Target, an MPN domain-containing protein from Pseudomonadota: MNLTLLDRAQLEAMVLEPSIVETEPLRCSESLATDILPPAADGRSVRLRHVLAAAHELLVRVASQAIQGRCLLGSPNLVKDFLKVHFAGAERETFVVLFLDAHLRVIAVEEMFTGTLTQTSVYPREVLKRALAHNAAHVICAHSHPSGDAQPSRADEHLTQSLKSALACIDVRLMDHLVVAGSACVSFAETGLL

Starting nanobody, numbered sequentially along the chain: EVQLVESGGGLVQPGGSLTLSCAASGFTSGINFMAWYRQAPGKKRELVAGILRDGIAFYADSVKGRFTISRDNAKNSVYLQMNSLRAEDTAVYYCAAGRGWWSPYLNGSAYWGQGTLVTVSS

All structures here, and all calls on whether a mutation strengthens, weakens or preserves binding, are computed rather than measured.

## Candidate 1: F58G

F58G removes a CDR2 ring that rests against target loop residues C71, L73 and G74. Relative to the starting design, it is likely neutral for binding. G58 only grazes C71 and L73, but binder F33 and L47 now meet target G74, and binder Y37 hydrogen-bonds to its backbone. These contacts may offset the missing ring. The start remains the running best.

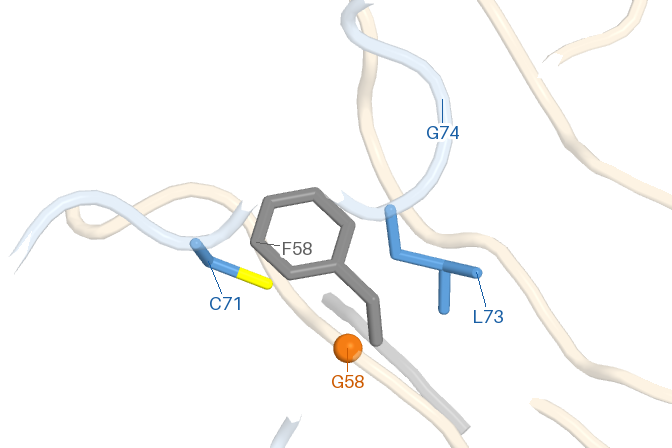
F58G, with the old residue in gray, the new one in orange, and target C71, L73 and G74 in blue. Each close-up shows one of several predicted models, with close polar atoms joined by dashes; a bond that most other predictions lack is treated as absent in the text.

## Candidate 2: G100Y

G100Y adds a phenol ring in CDR3, where the glycine makes a backbone hydrogen bond to target helix residue E190. The prediction: a worse binder. No reliable pose emerges, and the mutation is dropped. A side chain here may crowd the helix or restrict a backbone shape that glycine allows.

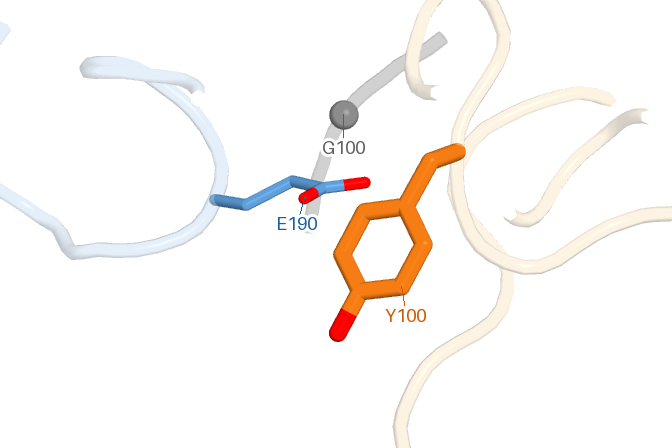
G100Y beside target E190.

## Candidate 3: W101K

W101K replaces a CDR3 tryptophan that lies against target L72 and I140 and hydrogen-bonds to target D176. When it is modeled, the complex is greatly destabilized. The lysine's contacts are uncertain. Although it could in principle pair with D176, a thin, charged chain probably cannot cover the hydrophobic surface as the indole does. W101 stays.

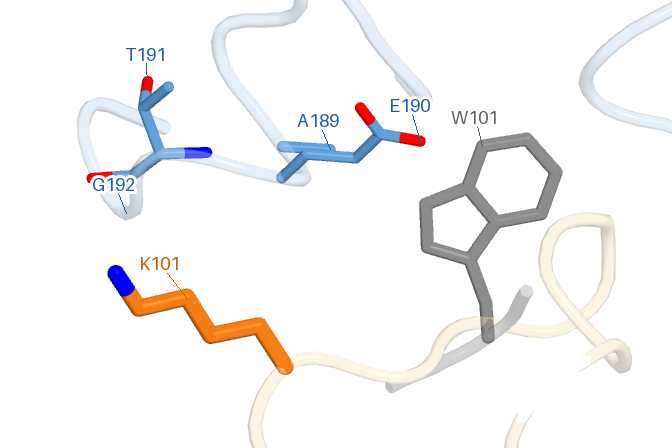
W101K near target A189, E190, T191 and G192, with the old binder laid onto the new pose.

## Candidate 4: G100K

G100K puts a long, positive side chain on the CDR3 residue whose backbone bonds to target E190. It is likely to be severely detrimental to binding relative to the running best. The binder cannot be placed with confidence, and the mutation is discarded. Any attraction to E190 apparently fails to repay the loss of glycine.

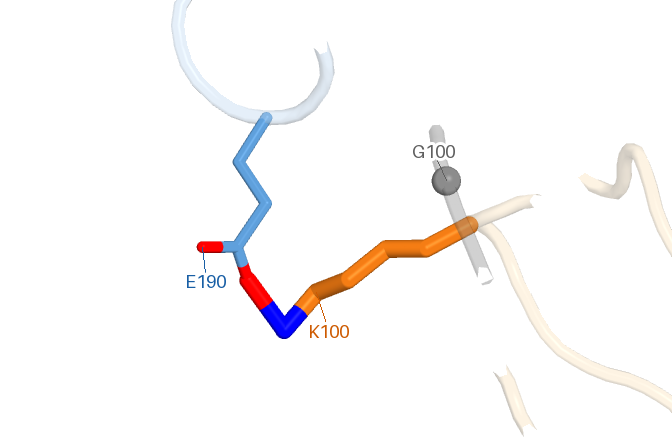
G100K beside target E190.

## Candidate 5: G100F

G100F places a nonpolar ring at the same backbone contact with target E190. The expected result: a far worse binder. With no dependable pose, crowding or backbone strain remains an inference, and nothing explains why phenylalanine fares worse than tyrosine. G100 stays.

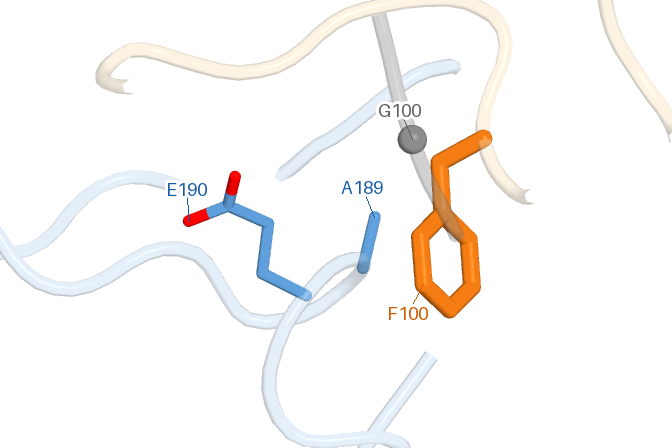
G100F with target A189 and E190.

## Candidate 6: S103H

S103H changes a CDR3 serine that hydrogen-bonds to target E190 through both backbone and side chain. In the model, the stability of the complex is essentially unaffected. H103 gives up those bonds and leans on target P76, plausibly an even trade of polar contacts for ring packing. The running best keeps S103.

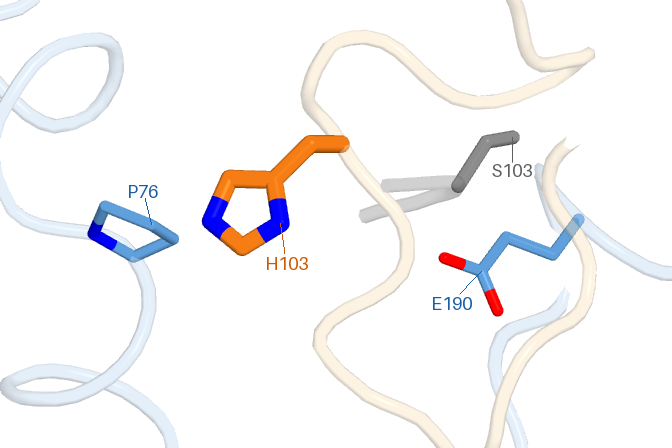
S103H with target P76 and E190.

## Candidate 7: D54Y and W101H

D54Y replaces the CDR2 aspartate that forms a salt bridge with target R173, while W101H shrinks the CDR3 ring that contacts target L72, I140 and D176. Against the running best, the pair is likely very harmful to binding. The pose is unresolved, and neither mutation is kept. Lost charge pairing, reduced hydrophobic coverage or both could be responsible.

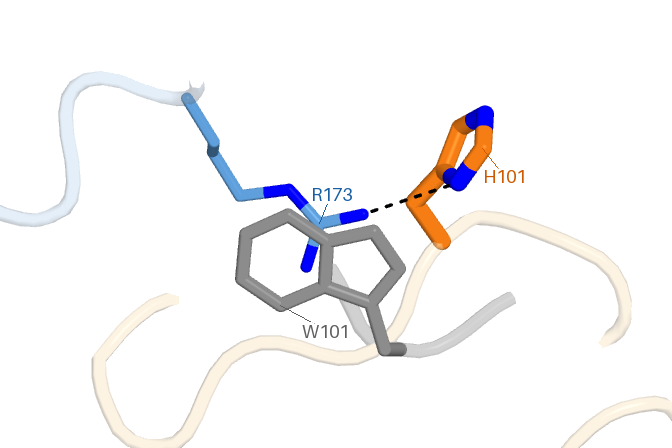
W101H, with target R173 drawn and the old binder superposed on the new pose.

## Candidate 8: G100E

G100E introduces an acid where the CDR3 backbone bonds to target E190. The prediction: a much worse binder. It yields no trustworthy pose and is set aside. Repulsion from E190 may contribute, but aromatic and positive replacements also lose, so a need for glycine's small size or flexibility is the simpler reading.

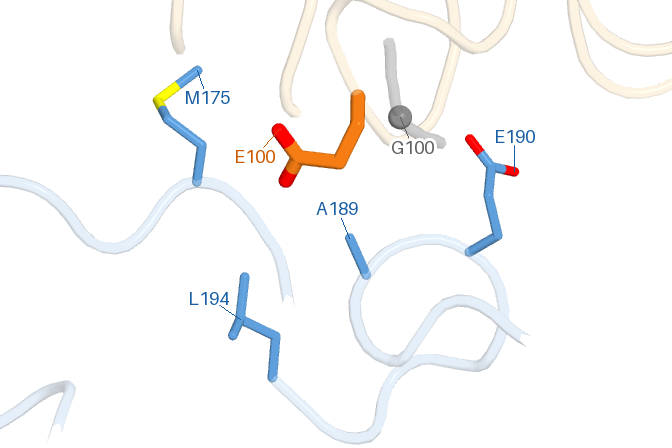
G100E among target M175, A189, E190 and L194.

## Candidate 9: W102D

W102D swaps a CDR3 tryptophan, seated against target helix residue V79 and strand residue L178, for a short acid. When it is modeled, the complex is destabilized. The new contacts cannot be assigned, though a carboxylate is presumably costly to strip of water beside these nonpolar side chains. The running best is unchanged.

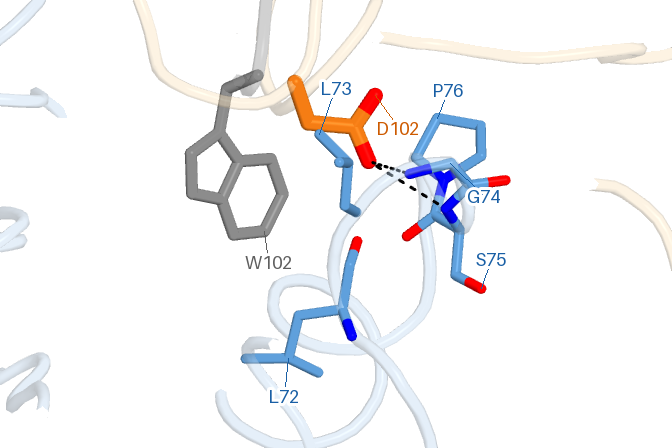
W102D near target L72 through P76, with the old binder overlaid on the new pose.

## Candidate 10: F33Y

F33Y adds a hydroxyl to the CDR1 ring that sits on target L73. Relative to the running best, it is likely beneficial for binding. Y33 sits on the same leucine, so the contacts do not explain the gain. This candidate becomes the running best, and Y33 carries forward.

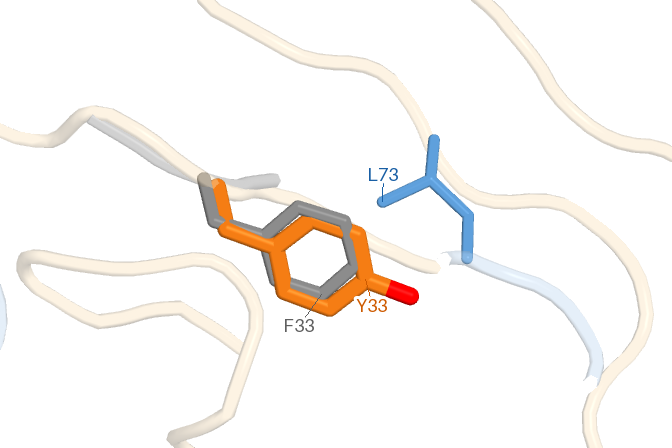
F33Y beside target L73.

## Candidate 11: L52P and F58W

L52P and F58W both alter CDR2, where L52 touches target L73 and F58 covers target C71, L73 and G74. The computed outcome: a far worse binder. No clear pose is found, and both mutations are dropped. Proline may distort the CDR2 backbone, or tryptophan may be too bulky for the target loop; their effects cannot be separated.

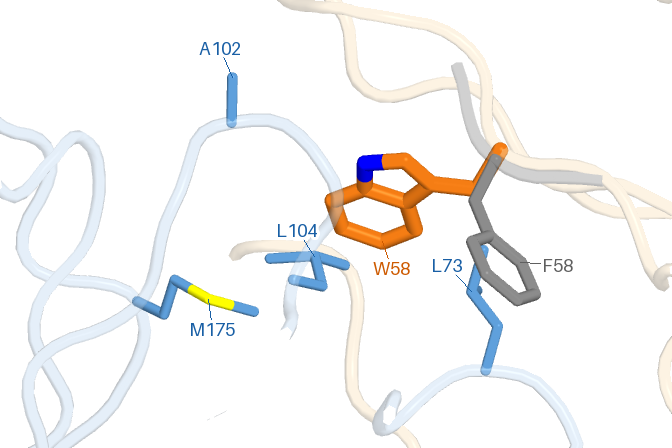
F58W with target L73, A102, L104 and M175, the old binder laid onto the new pose.

## Candidate 12: R99T

R99T shortens a CDR3 arginine that lies against target E190. When it is modeled, the complex is strongly destabilized. The threonine's placement is unreliable. A short, neutral, branched residue probably lacks both the reach and the charge that suit arginine to an acidic neighbor. R99 stays.

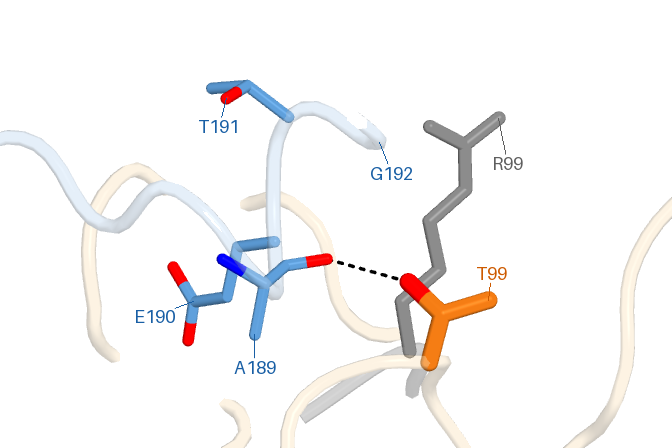
R99T with target A189, E190, T191 and G192.

## Candidate 13: L52I

L52I moves the branch point of the CDR2 side chain touching target L73. It is likely neutral for binding relative to the running best. I52 still touches L73. Elsewhere, binder W101 trades target P76 for M175, while target E190 loses its backbone hydrogen bond from binder S103 and its contact with binder L106. Similar hydrophobic bulk seems sufficient at position 52 despite these shifts. The running best keeps L52.

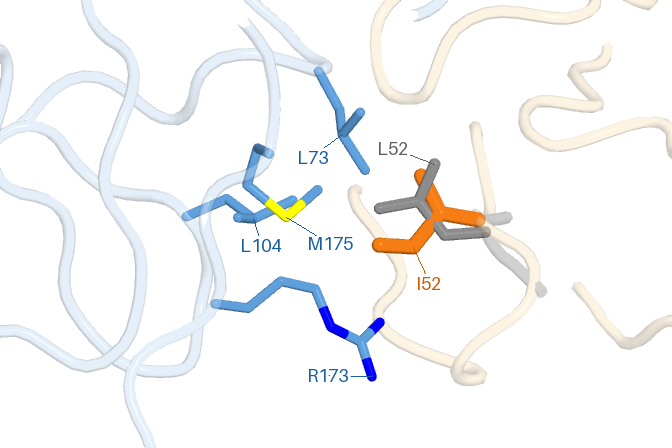
L52I with target L73, L104, R173 and M175.

## Candidate 14: W102R

W102R replaces a CDR3 tryptophan that, in the running best, contacts target K80, L178 and E190, with a hydrogen bond to D176 and a backbone one to E190. The prediction: a much worse binder. R102 instead lies against target P76 and bonds to its backbone. Binder G100 and S103 lose their backbone bonds to E190, and binder W101 shifts from target P76 to M175. A positive charge may be unwelcome near K80 and nonpolar L178, unsettling the rest of CDR3. The mutation is discarded.

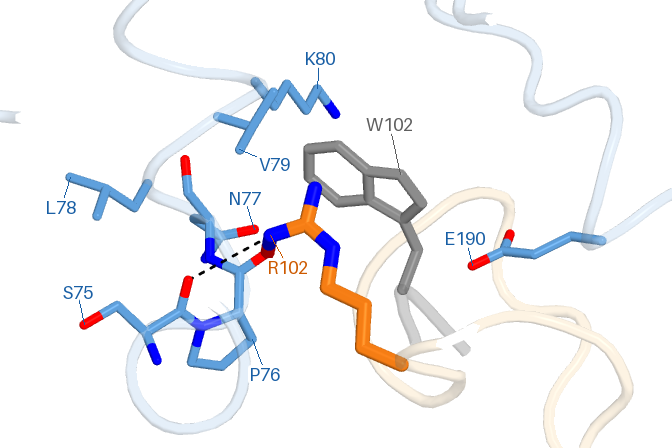
W102R with target S75 through K80 and E190.

## Candidate 15: W102L

W102L puts a smaller, aliphatic side chain in place of the same tryptophan, which touches target K80, D176, L178 and E190. When it is modeled, the complex is stabilized. L102 nestles against target P76, K80 and L178 without the tryptophan's hydrogen bonds. Since both charged replacements lose, a compact hydrophobic fit seems to matter more here than those bonds. L102 joins Y33 in the running best.

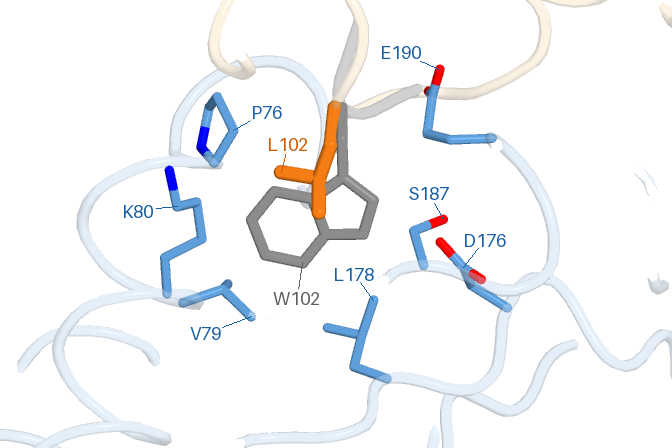
W102L with target P76, V79, K80, D176, L178 and E190.

## Candidate 16: F58G and L106V

F58G removes the CDR2 ring from target C71, L73 and G74, and L106V trims a CDR3 leucine that currently rests on target E190. Together they are likely beneficial for binding relative to the running best, and both are kept.

G58 and V106 only brush their former partners. Binder framework residue L47 now meets target G74 and P76, and binder I56 reaches target H103. In exchange, binder W101 loses its hydrogen bond to target D176, L102 its contact with target P76, and Y105 its backbone bond to target K80. Smaller side chains may let the nanobody settle differently against the target loop. F58G alone is predicted to be neutral in the starting design, but the background has since changed, so neither mutation can take sole credit.

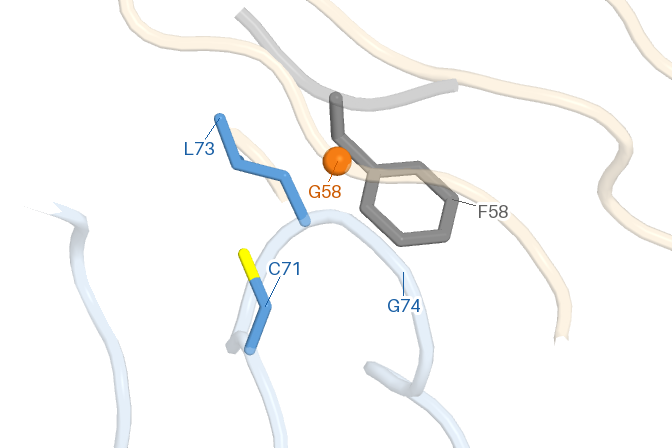
F58G with target C71, L73 and G74.

## The overall best design

Candidate 16 carries F33Y, F58G, W102L and L106V. It is predicted to bind far better than the start, with a confidently modeled interface.

Final sequence: EVQLVESGGGLVQPGGSLTLSCAASGFTSGINYMAWYRQAPGKKRELVAGILRDGIAGYADSVKGRFTISRDNAKNSVYLQMNSLRAEDTAVYYCAAGRGWLSPYVNGSAYWGQGTLVTVSS

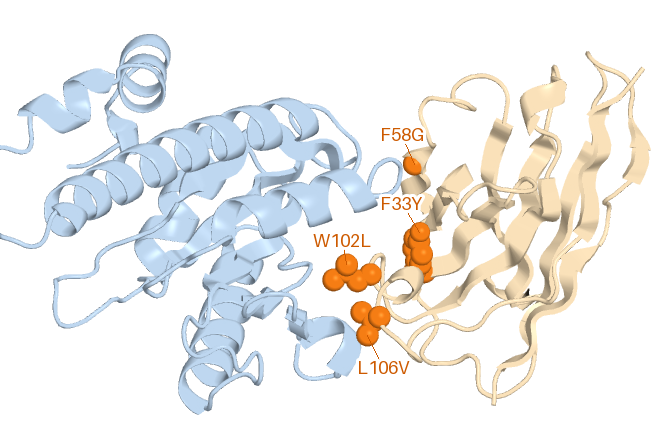
The whole final complex, with the target in pale blue, the binder in pale orange and the side chains that differ from the start as orange spheres.

## What this target wants

The predictions favor a CDR3 with a hydrophobic center. Binder W101 spreads a large aromatic ring over target L72, P76, V79, K80 and I140, while the smaller L102 fits against target K80, L178 and E190. Target E190 also receives packing from binder R99 and hydrogen bonds from G100 and S103. Arginine is preferred to threonine at 99 and glycine to every alternative tried at 100, whereas 103 tolerates histidine. Binder Y105 adds contact with target P76 and K80.

Around target L73 and G74, the models favor tyrosine at binder position 33 and leucine or isoleucine at 52. The ring at 58 is dispensable, and small residues at 58 and 106 do well together. Binder I56 covers target H103 and L104, and binder D54 and D61 form salt bridges with target R173 and R70 respectively, though no candidate isolates their contributions.

The predictions argue against an aromatic or charged side chain at binder position 100, lysine at 101, and either charge at 102. They also disfavor D54Y with W101H and L52P with F58W, each judged only as a pair.